The starting design is a 78-residue minibinder against a DUF1934 domain-containing protein from Planococcaceae. All structures and outcomes here are computed, and none has experimental support.

Target sequence: MQKTVEIKLTTTIRQPDMEEQVMVLESRGTLTEKNQLRYLQYAEQQDDLEIRTTVKLQENEAVIMRSGGLQMRLPFLLHKEQTGNLTNEQGSFMLTTKAHELSVSDTRFMVRYDLSLGSDPVGEYEMEIQFMEVK

Starting binder: DEIERGVYLMLMLLLMHPIKIKEGGPFPFNIRTQGRKIQANVFRKGDILIFIIRDDDGNRYIVEYDRKTKEMKIEKIN

Here is the predicted structure of the unmutated complex.
């Protein structure tokens, strides 16, 4: 089953001794439901690059995949470290996530996690995606 | 070098989530790489991103990155 959805993505980035950064993106995408799995897909234009995002949603875990100018796989498992990757012309880089909160509903996905690049901490990220069917 | 690597890492991390740098700024962003911290304020002027950077030793840099040509120019300013 596949639906067209309106997407509101809110990304919050927290780094030590800095004010948090909040960014909002509104877009239109698709929600595909198959065998208790949900796939949320949307695209965005960053200058002359089209970046496509797929979010695989399950209970207590999720995977964010991005392509277009880079290739990224960012897995999440609640309370567990996960290893992802980021690949571009410069090479392949290991990413590590540790999710502290992860929630999935019929219209919302949220994950709050620590992100590291290799062994170097980047910050705490919070990503919330609201997705509502277009009628 | 360390500053160039830092700027490329910042660029990649900004693409991880749909973070659009609006014309103007600042957009503050820090990274840590190889145990050293690089602090930046990022500004956008058309196709150019300008990074005002300070490292752990107090050195300051201006980096201009052209998003169309992918050229990077780094100038140490103290």

The binder lays its first helix across the target's strands. Binder L9, M12, L13 and M16 meet a hydrophobic surface that includes target M72, L86, F93, L115, L117 and V122, while binder H17 hydrogen-bonds to target Y113. In the following loop, binder P18 and I19 rest near target L25 and M23. The binder's first strand runs alongside target Q15, M18 and Q21, and binder R44 and R67 form salt bridges with target D47.

Each candidate adds one binder mutation to the parent, the best design so far. A mutation is carried forward only if it improves on that parent.

## Candidate 1: L13→F

Here is what L13→F is predicted to do to this binder: it lowers affinity. This helix leucine lies against target V122, and phenylalanine keeps that contact while also reaching target Y125. The ring may be too bulky here, but the contacts alone do not explain the decline.

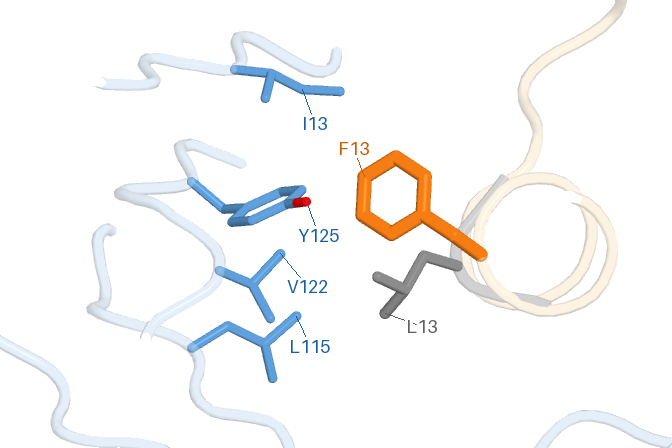
L13→F beside target I13, L115, V122 and Y125, with the old side chain in gray, the new one in orange and target residues in blue. Dashes in these pictures mark polar contacts in a single prediction; the description keeps to bonds found in a majority of the models.

## Candidate 2: P28→Y

P28→Y is predicted to be unfavorable for binding. Like proline, tyrosine sits against target M18 and Q21 from the first strand, and it adds a backbone hydrogen bond to Q21. However, binder L9 loses target F93. Proline's rigidity may help position this strand.

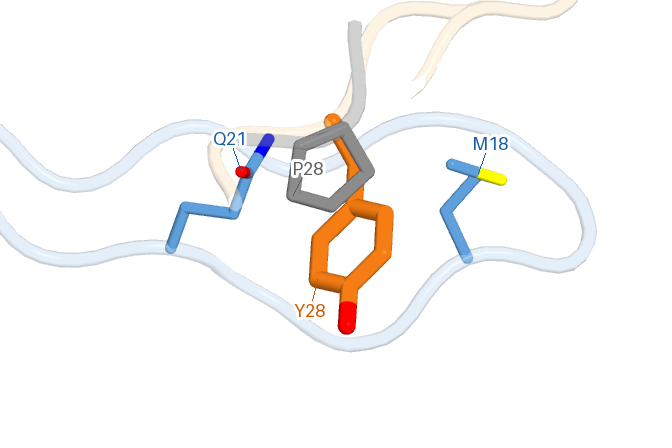
P28→Y with target M18 and Q21.

## Candidate 3: L15→R

The predicted binding outlook for L15→R is neutral. Arginine preserves this helix position's contact with target L70, probably through its aliphatic stem. The backbone hydrogen bond to target R66 disappears at no evident net cost.

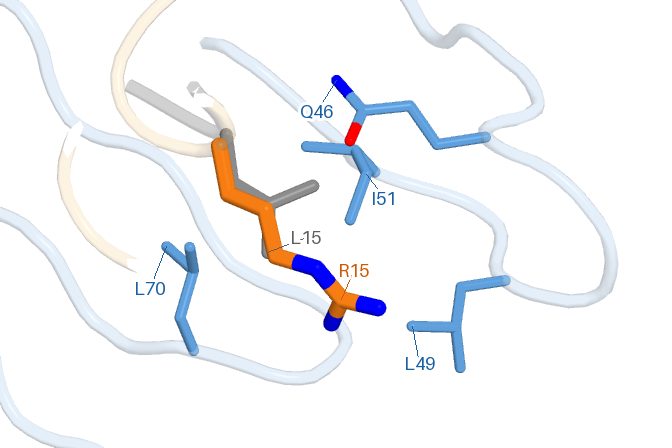
L15→R among target Q46, L49, I51 and L70.

## Candidate 4: P18→D

Relative to the parent, P18→D is predicted to favor complex formation. The loop proline touches target L9, L25 and E44. Aspartate keeps L25, reaches target R66 and hydrogen-bonds to target Y42. Its charge may suit the nearby arginine, or removing proline may let the end of the helix settle, since the helix contacts also shift. This candidate becomes the parent.

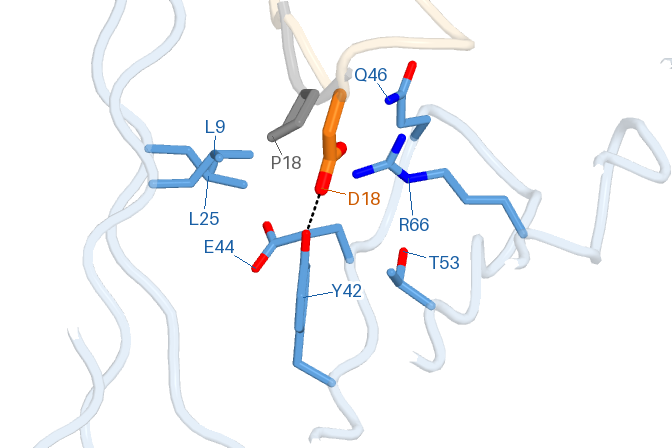
P18→D near target L25, Y42, E44 and R66.

## Candidate 5: L49→Y

With L49→Y, binding is expected to decrease relative to the parent. Neither residue at this third-strand position holds a steady target contact. Elsewhere, binder F29, R32 and K37 lose their contacts with target I13, P16 and M18, respectively, suggesting an indirect effect through the binder's sheet.

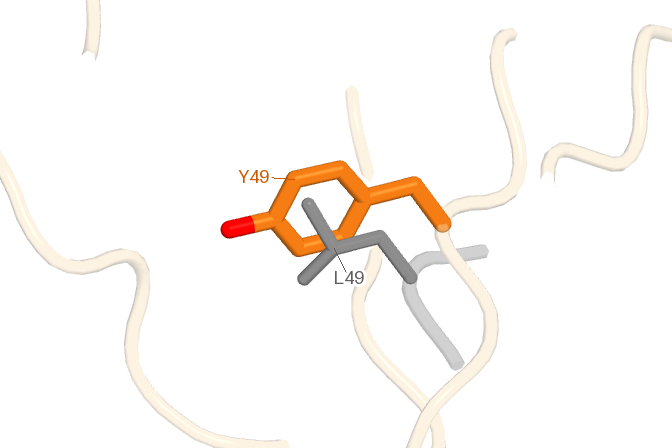
L49→Y, with no target residue close enough to be drawn.

## Candidate 6: D18→Y

Predicted binding strength for D18→Y is lower than for the parent. Tyrosine retains target L25 and R66, adds E44 and I51, and trades the hydrogen bond to target Y42 for one to the I51 backbone. Meanwhile binder F29, R32 and K37 lose contacts. The large ring may fit only by displacing the binder's sheet.

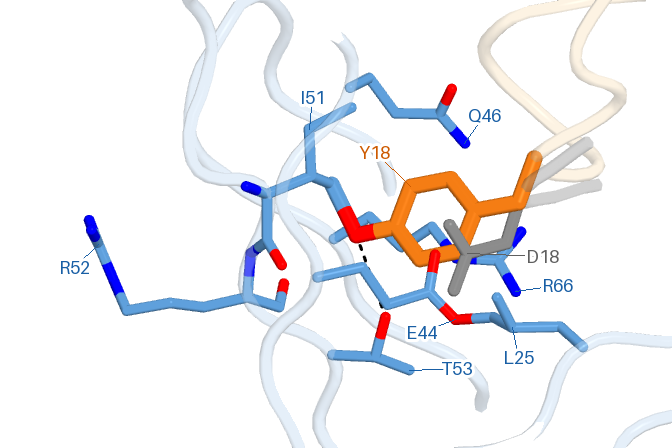
D18→Y among target L25, E44, I51 and R66.

## Candidate 7: R32→V

In the model, R32→V lowers affinity. From the first strand, arginine hydrogen-bonds to the backbone of target P16, whereas valine only grazes target P121 and V122. Losing touch with P16 is a plausible cause.

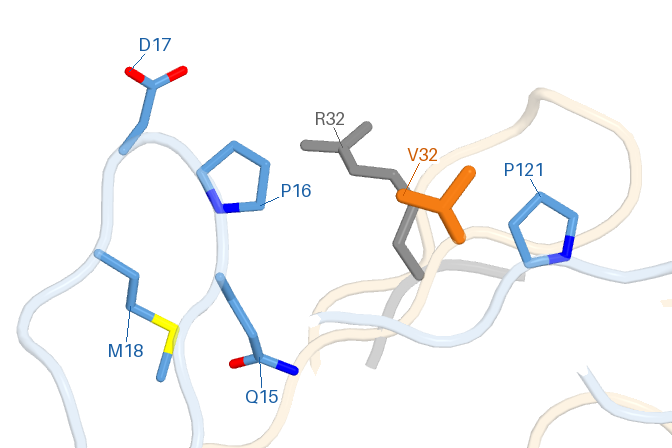
R32→V near target Q15, P16 and P121.

## Candidate 8: N30→R

N30→R is computed to be unfavorable for binding. Arginine keeps asparagine's contact with target M18 and gains a backbone hydrogen bond to target Q15. Its neighbors fare less well: binder F29 loses target I13, and binder R32 loses its bond to target P16. The longer side chain may disturb how the first strand lies.

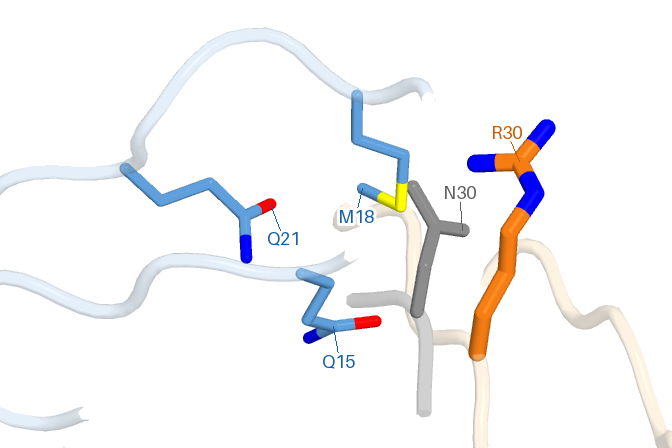
N30→R with target Q15, M18 and Q21.

## Candidate 9: M16→G

For M16→G, the predicted outlook is negative. Methionine extends from the helix into a hydrophobic pocket of target M72, L86, L95 and L115. Glycine retains only the backbone hydrogen bond to target R66. It probably leaves the pocket unfilled, and its flexibility may also weaken the helix.

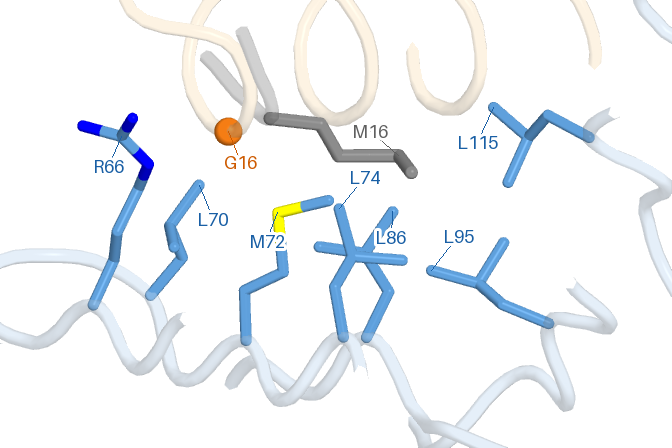
M16→G with target R66, M72, L86, L95 and L115.

## Candidate 10: K37→Y

Compared with the parent, K37→Y seems in the model to disfavor complex formation. The second-strand lysine lies against target M18. Tyrosine instead hydrogen-bonds to the backbone of target P16, while binder R32 loses its own bond there. The new bond thus appears to replace an existing one, with the M18 contact sacrificed.

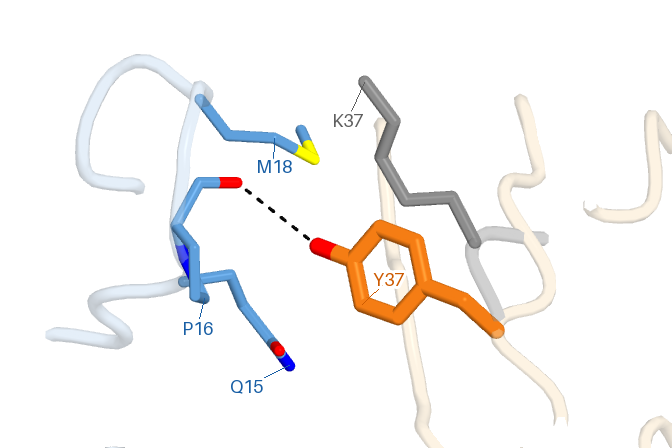
K37→Y beside target Q15, P16 and M18.

## Candidate 11: L15→A

With L15→A, binding is expected to stay level with the parent. Leucine only brushes target Q46, R66 and L70 in this parent, and alanine makes a backbone hydrogen bond to R66. Since arginine is tolerated too, this side chain appears to contribute little.

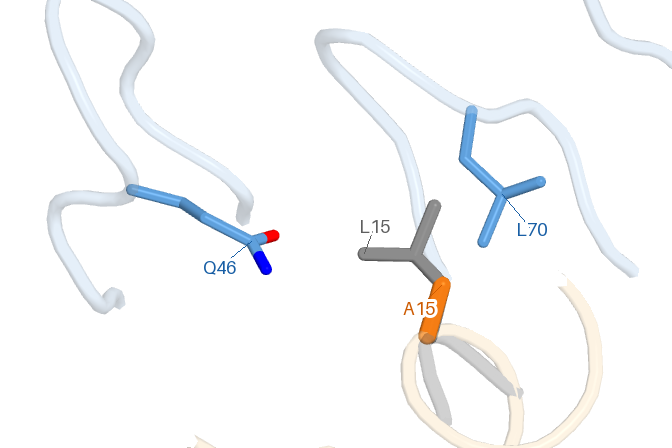
L15→A near target Q46 and L70.

## Candidate 12: D47→K

Predicted binding strength for D47→K is higher than for the parent. The binder's loop aspartate sits close to the target's own D47, pairing like charges. Lysine removes that likely repulsion and forms a salt bridge with target D48, a natural match for this acidic patch. This candidate becomes the parent, now carrying D18 and K47.

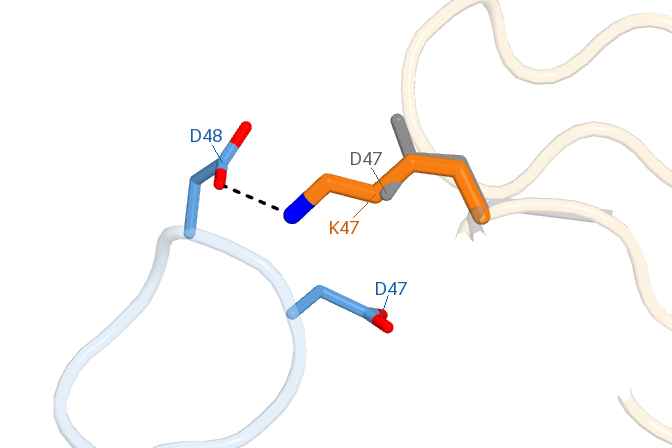
Binder D47→K facing target D47 and D48.

## Candidate 13: N30→R

On the new parent, N30→R lowers predicted affinity sharply. Asparagine touches target M18 and makes a backbone hydrogen bond to target Q21. Arginine keeps M18 but bonds to target Q15 and the D17 backbone instead. Binder F29 again loses target I13, and binder K37 loses M18, which supports the idea that arginine unsettles the sheet's fit.

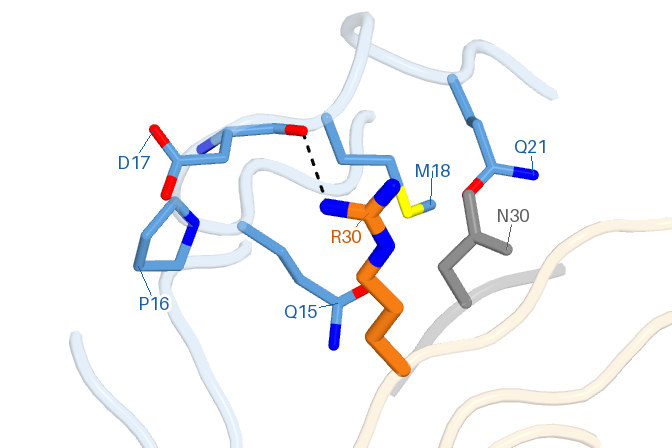
N30→R among target Q15, D17, M18 and Q21.

## Candidate 14: L49→Y

L49→Y is predicted to be unfavorable on this parent as well. Neither side chain engages the target steadily, and this time no other contacts change, so they offer no explanation. Leucine may simply suit the binder's own fold better.

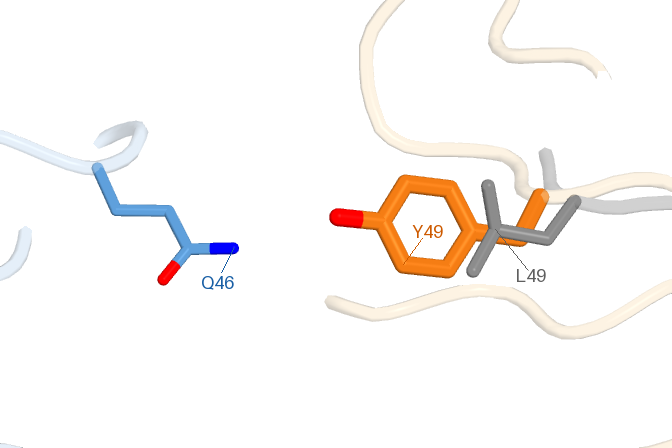
L49→Y with target Q46.

## Candidate 15: T33→N

The computed binding outlook for T33→N is negative. Threonine, at the end of the first strand, hydrogen-bonds to target D120, which asparagine scarcely reaches. Binder H17 and K20 also lose contacts with target T11 and Q45. Threonine's hydroxyl and its preference for strands may both matter.

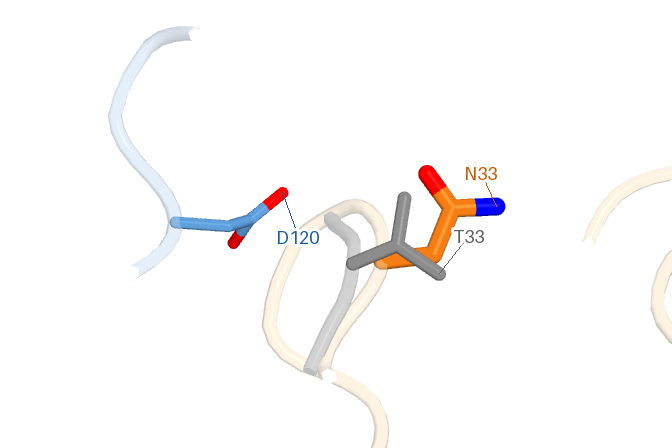
T33→N beside target D120, with the old binder laid onto the new pose.

## Candidate 16: M16→G

Relative to this parent, M16→G is predicted to disfavor complex formation. As before, the contacts with target M72, L86, L95 and L115 vanish while the backbone bond to target R66 survives. Binder L9 and M12 find new contacts, but these apparently cannot make up for the vacated pocket.

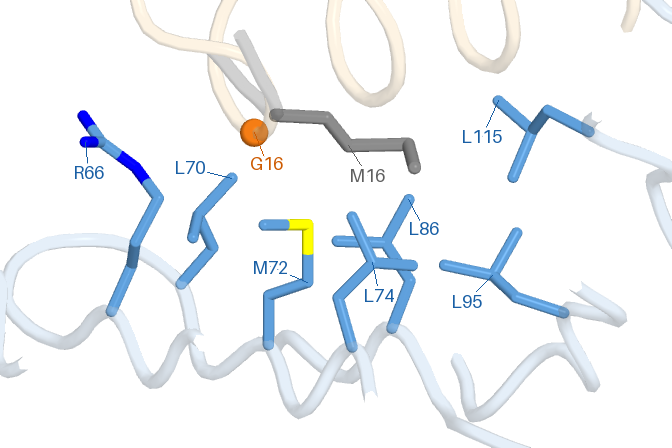
M16→G with target M72, L74, L86, L95 and L115.

## Candidate 17: R32→I

With R32→I, binding is expected to remain about level. In this parent, arginine rests against target P16 without the earlier hydrogen bond, and isoleucine keeps that contact. Given valine's result on the previous parent, reaching P16 may matter more than carrying a charge.

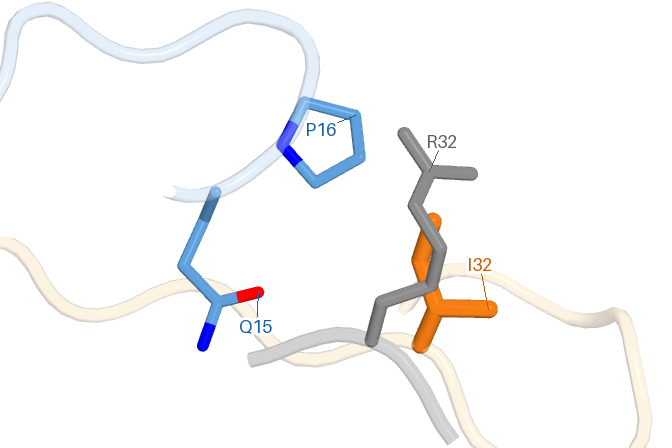
R32→I next to target Q15 and P16.

## Candidate 18: I19→A

Predicted binding strength for I19→A is far lower than for the parent. Both residues touch target M23 from the loop, but alanine offers much less hydrophobic surface. The flanking binder residues D18 and K20 lose hydrogen bonds to target Q46 and Q45, suggesting that isoleucine helps seat the whole loop.

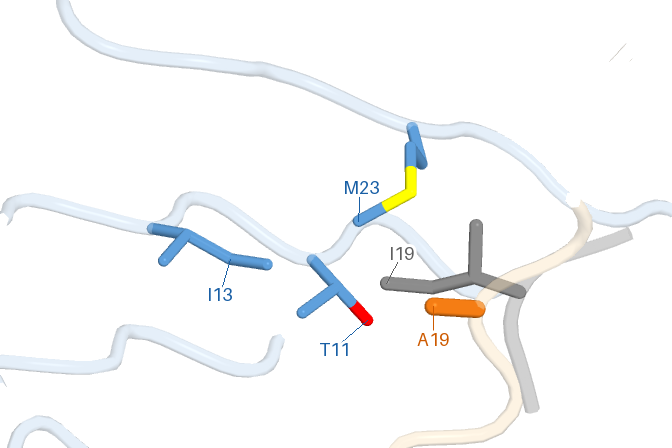
I19→A with target T11, I13 and M23.

## Candidate 19: D18→L

D18→L is predicted to raise affinity. In this parent, aspartate touches target R66 and hydrogen-bonds to target Q46. Leucine keeps R66, bonds to Q46 through the backbone, and adds hydrophobic contacts with target L25 and I51. A negative charge is evidently not required. The site seems to accept a medium-sized side chain, preferably nonpolar, more readily than proline or tyrosine. The mutation is kept.

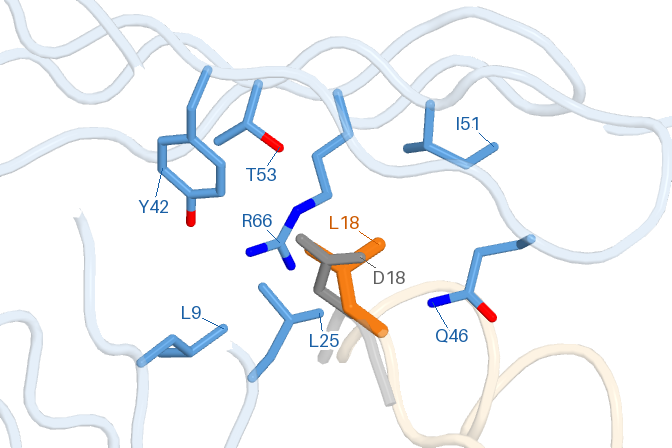
D18→L among target L25, Q46, I51 and R66.

## The resulting design

Candidate 19 is the best overall, differing from the start by P18→L and D47→K. Its predicted binding is far better than the starting design's, and its interface is modelled with confidence.

Final binder: DEIERGVYLMLMLLLMHLIKIKEGGPFPFNIRTQGRKIQANVFRKGKILIFIIRDDDGNRYIVEYDRKTKEMKIEKIN

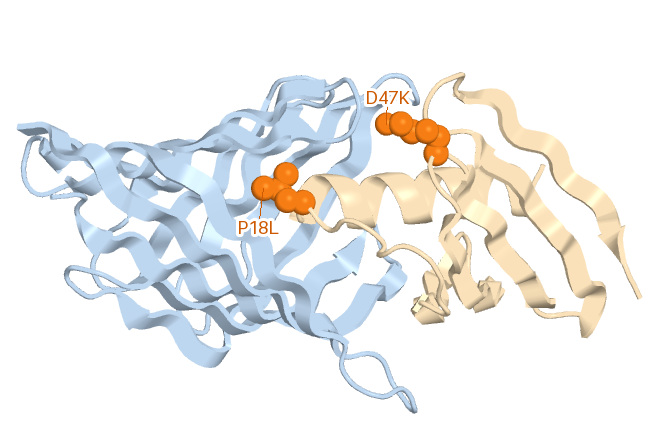
The final complex, with the target in pale blue, the binder in pale orange and the side chains that differ from the start as orange spheres.

## What this target wants

The predictions favor a hydrophobic helix face and a well-seated loop after it. Binder M16 fills the pocket around target M72, L86 and L95, L18 meets target L25 and I51, and I19 covers target I13 and M23. Shrinking 16 or 19 is costly in the models, as is placing an aromatic ring at 13 or 18. Binder L9, M12 and H17 also line this surface, though they are not varied. Position 15 accepts leucine, arginine or alanine.

Along the binder's sheet, the models favor keeping P28, N30, T33, K37 and L49, with arginine or isoleucine at 32 to reach target P16. Tyrosine at 28, 37 or 49 and arginine at 30 fare worse, even where they add hydrogen bonds.

Near target D47 and D48, the predictions favor lysine over aspartate at binder position 47. Its salt bridge is not among the final model's contacts, so avoiding a negative charge there may matter more than any particular pairing.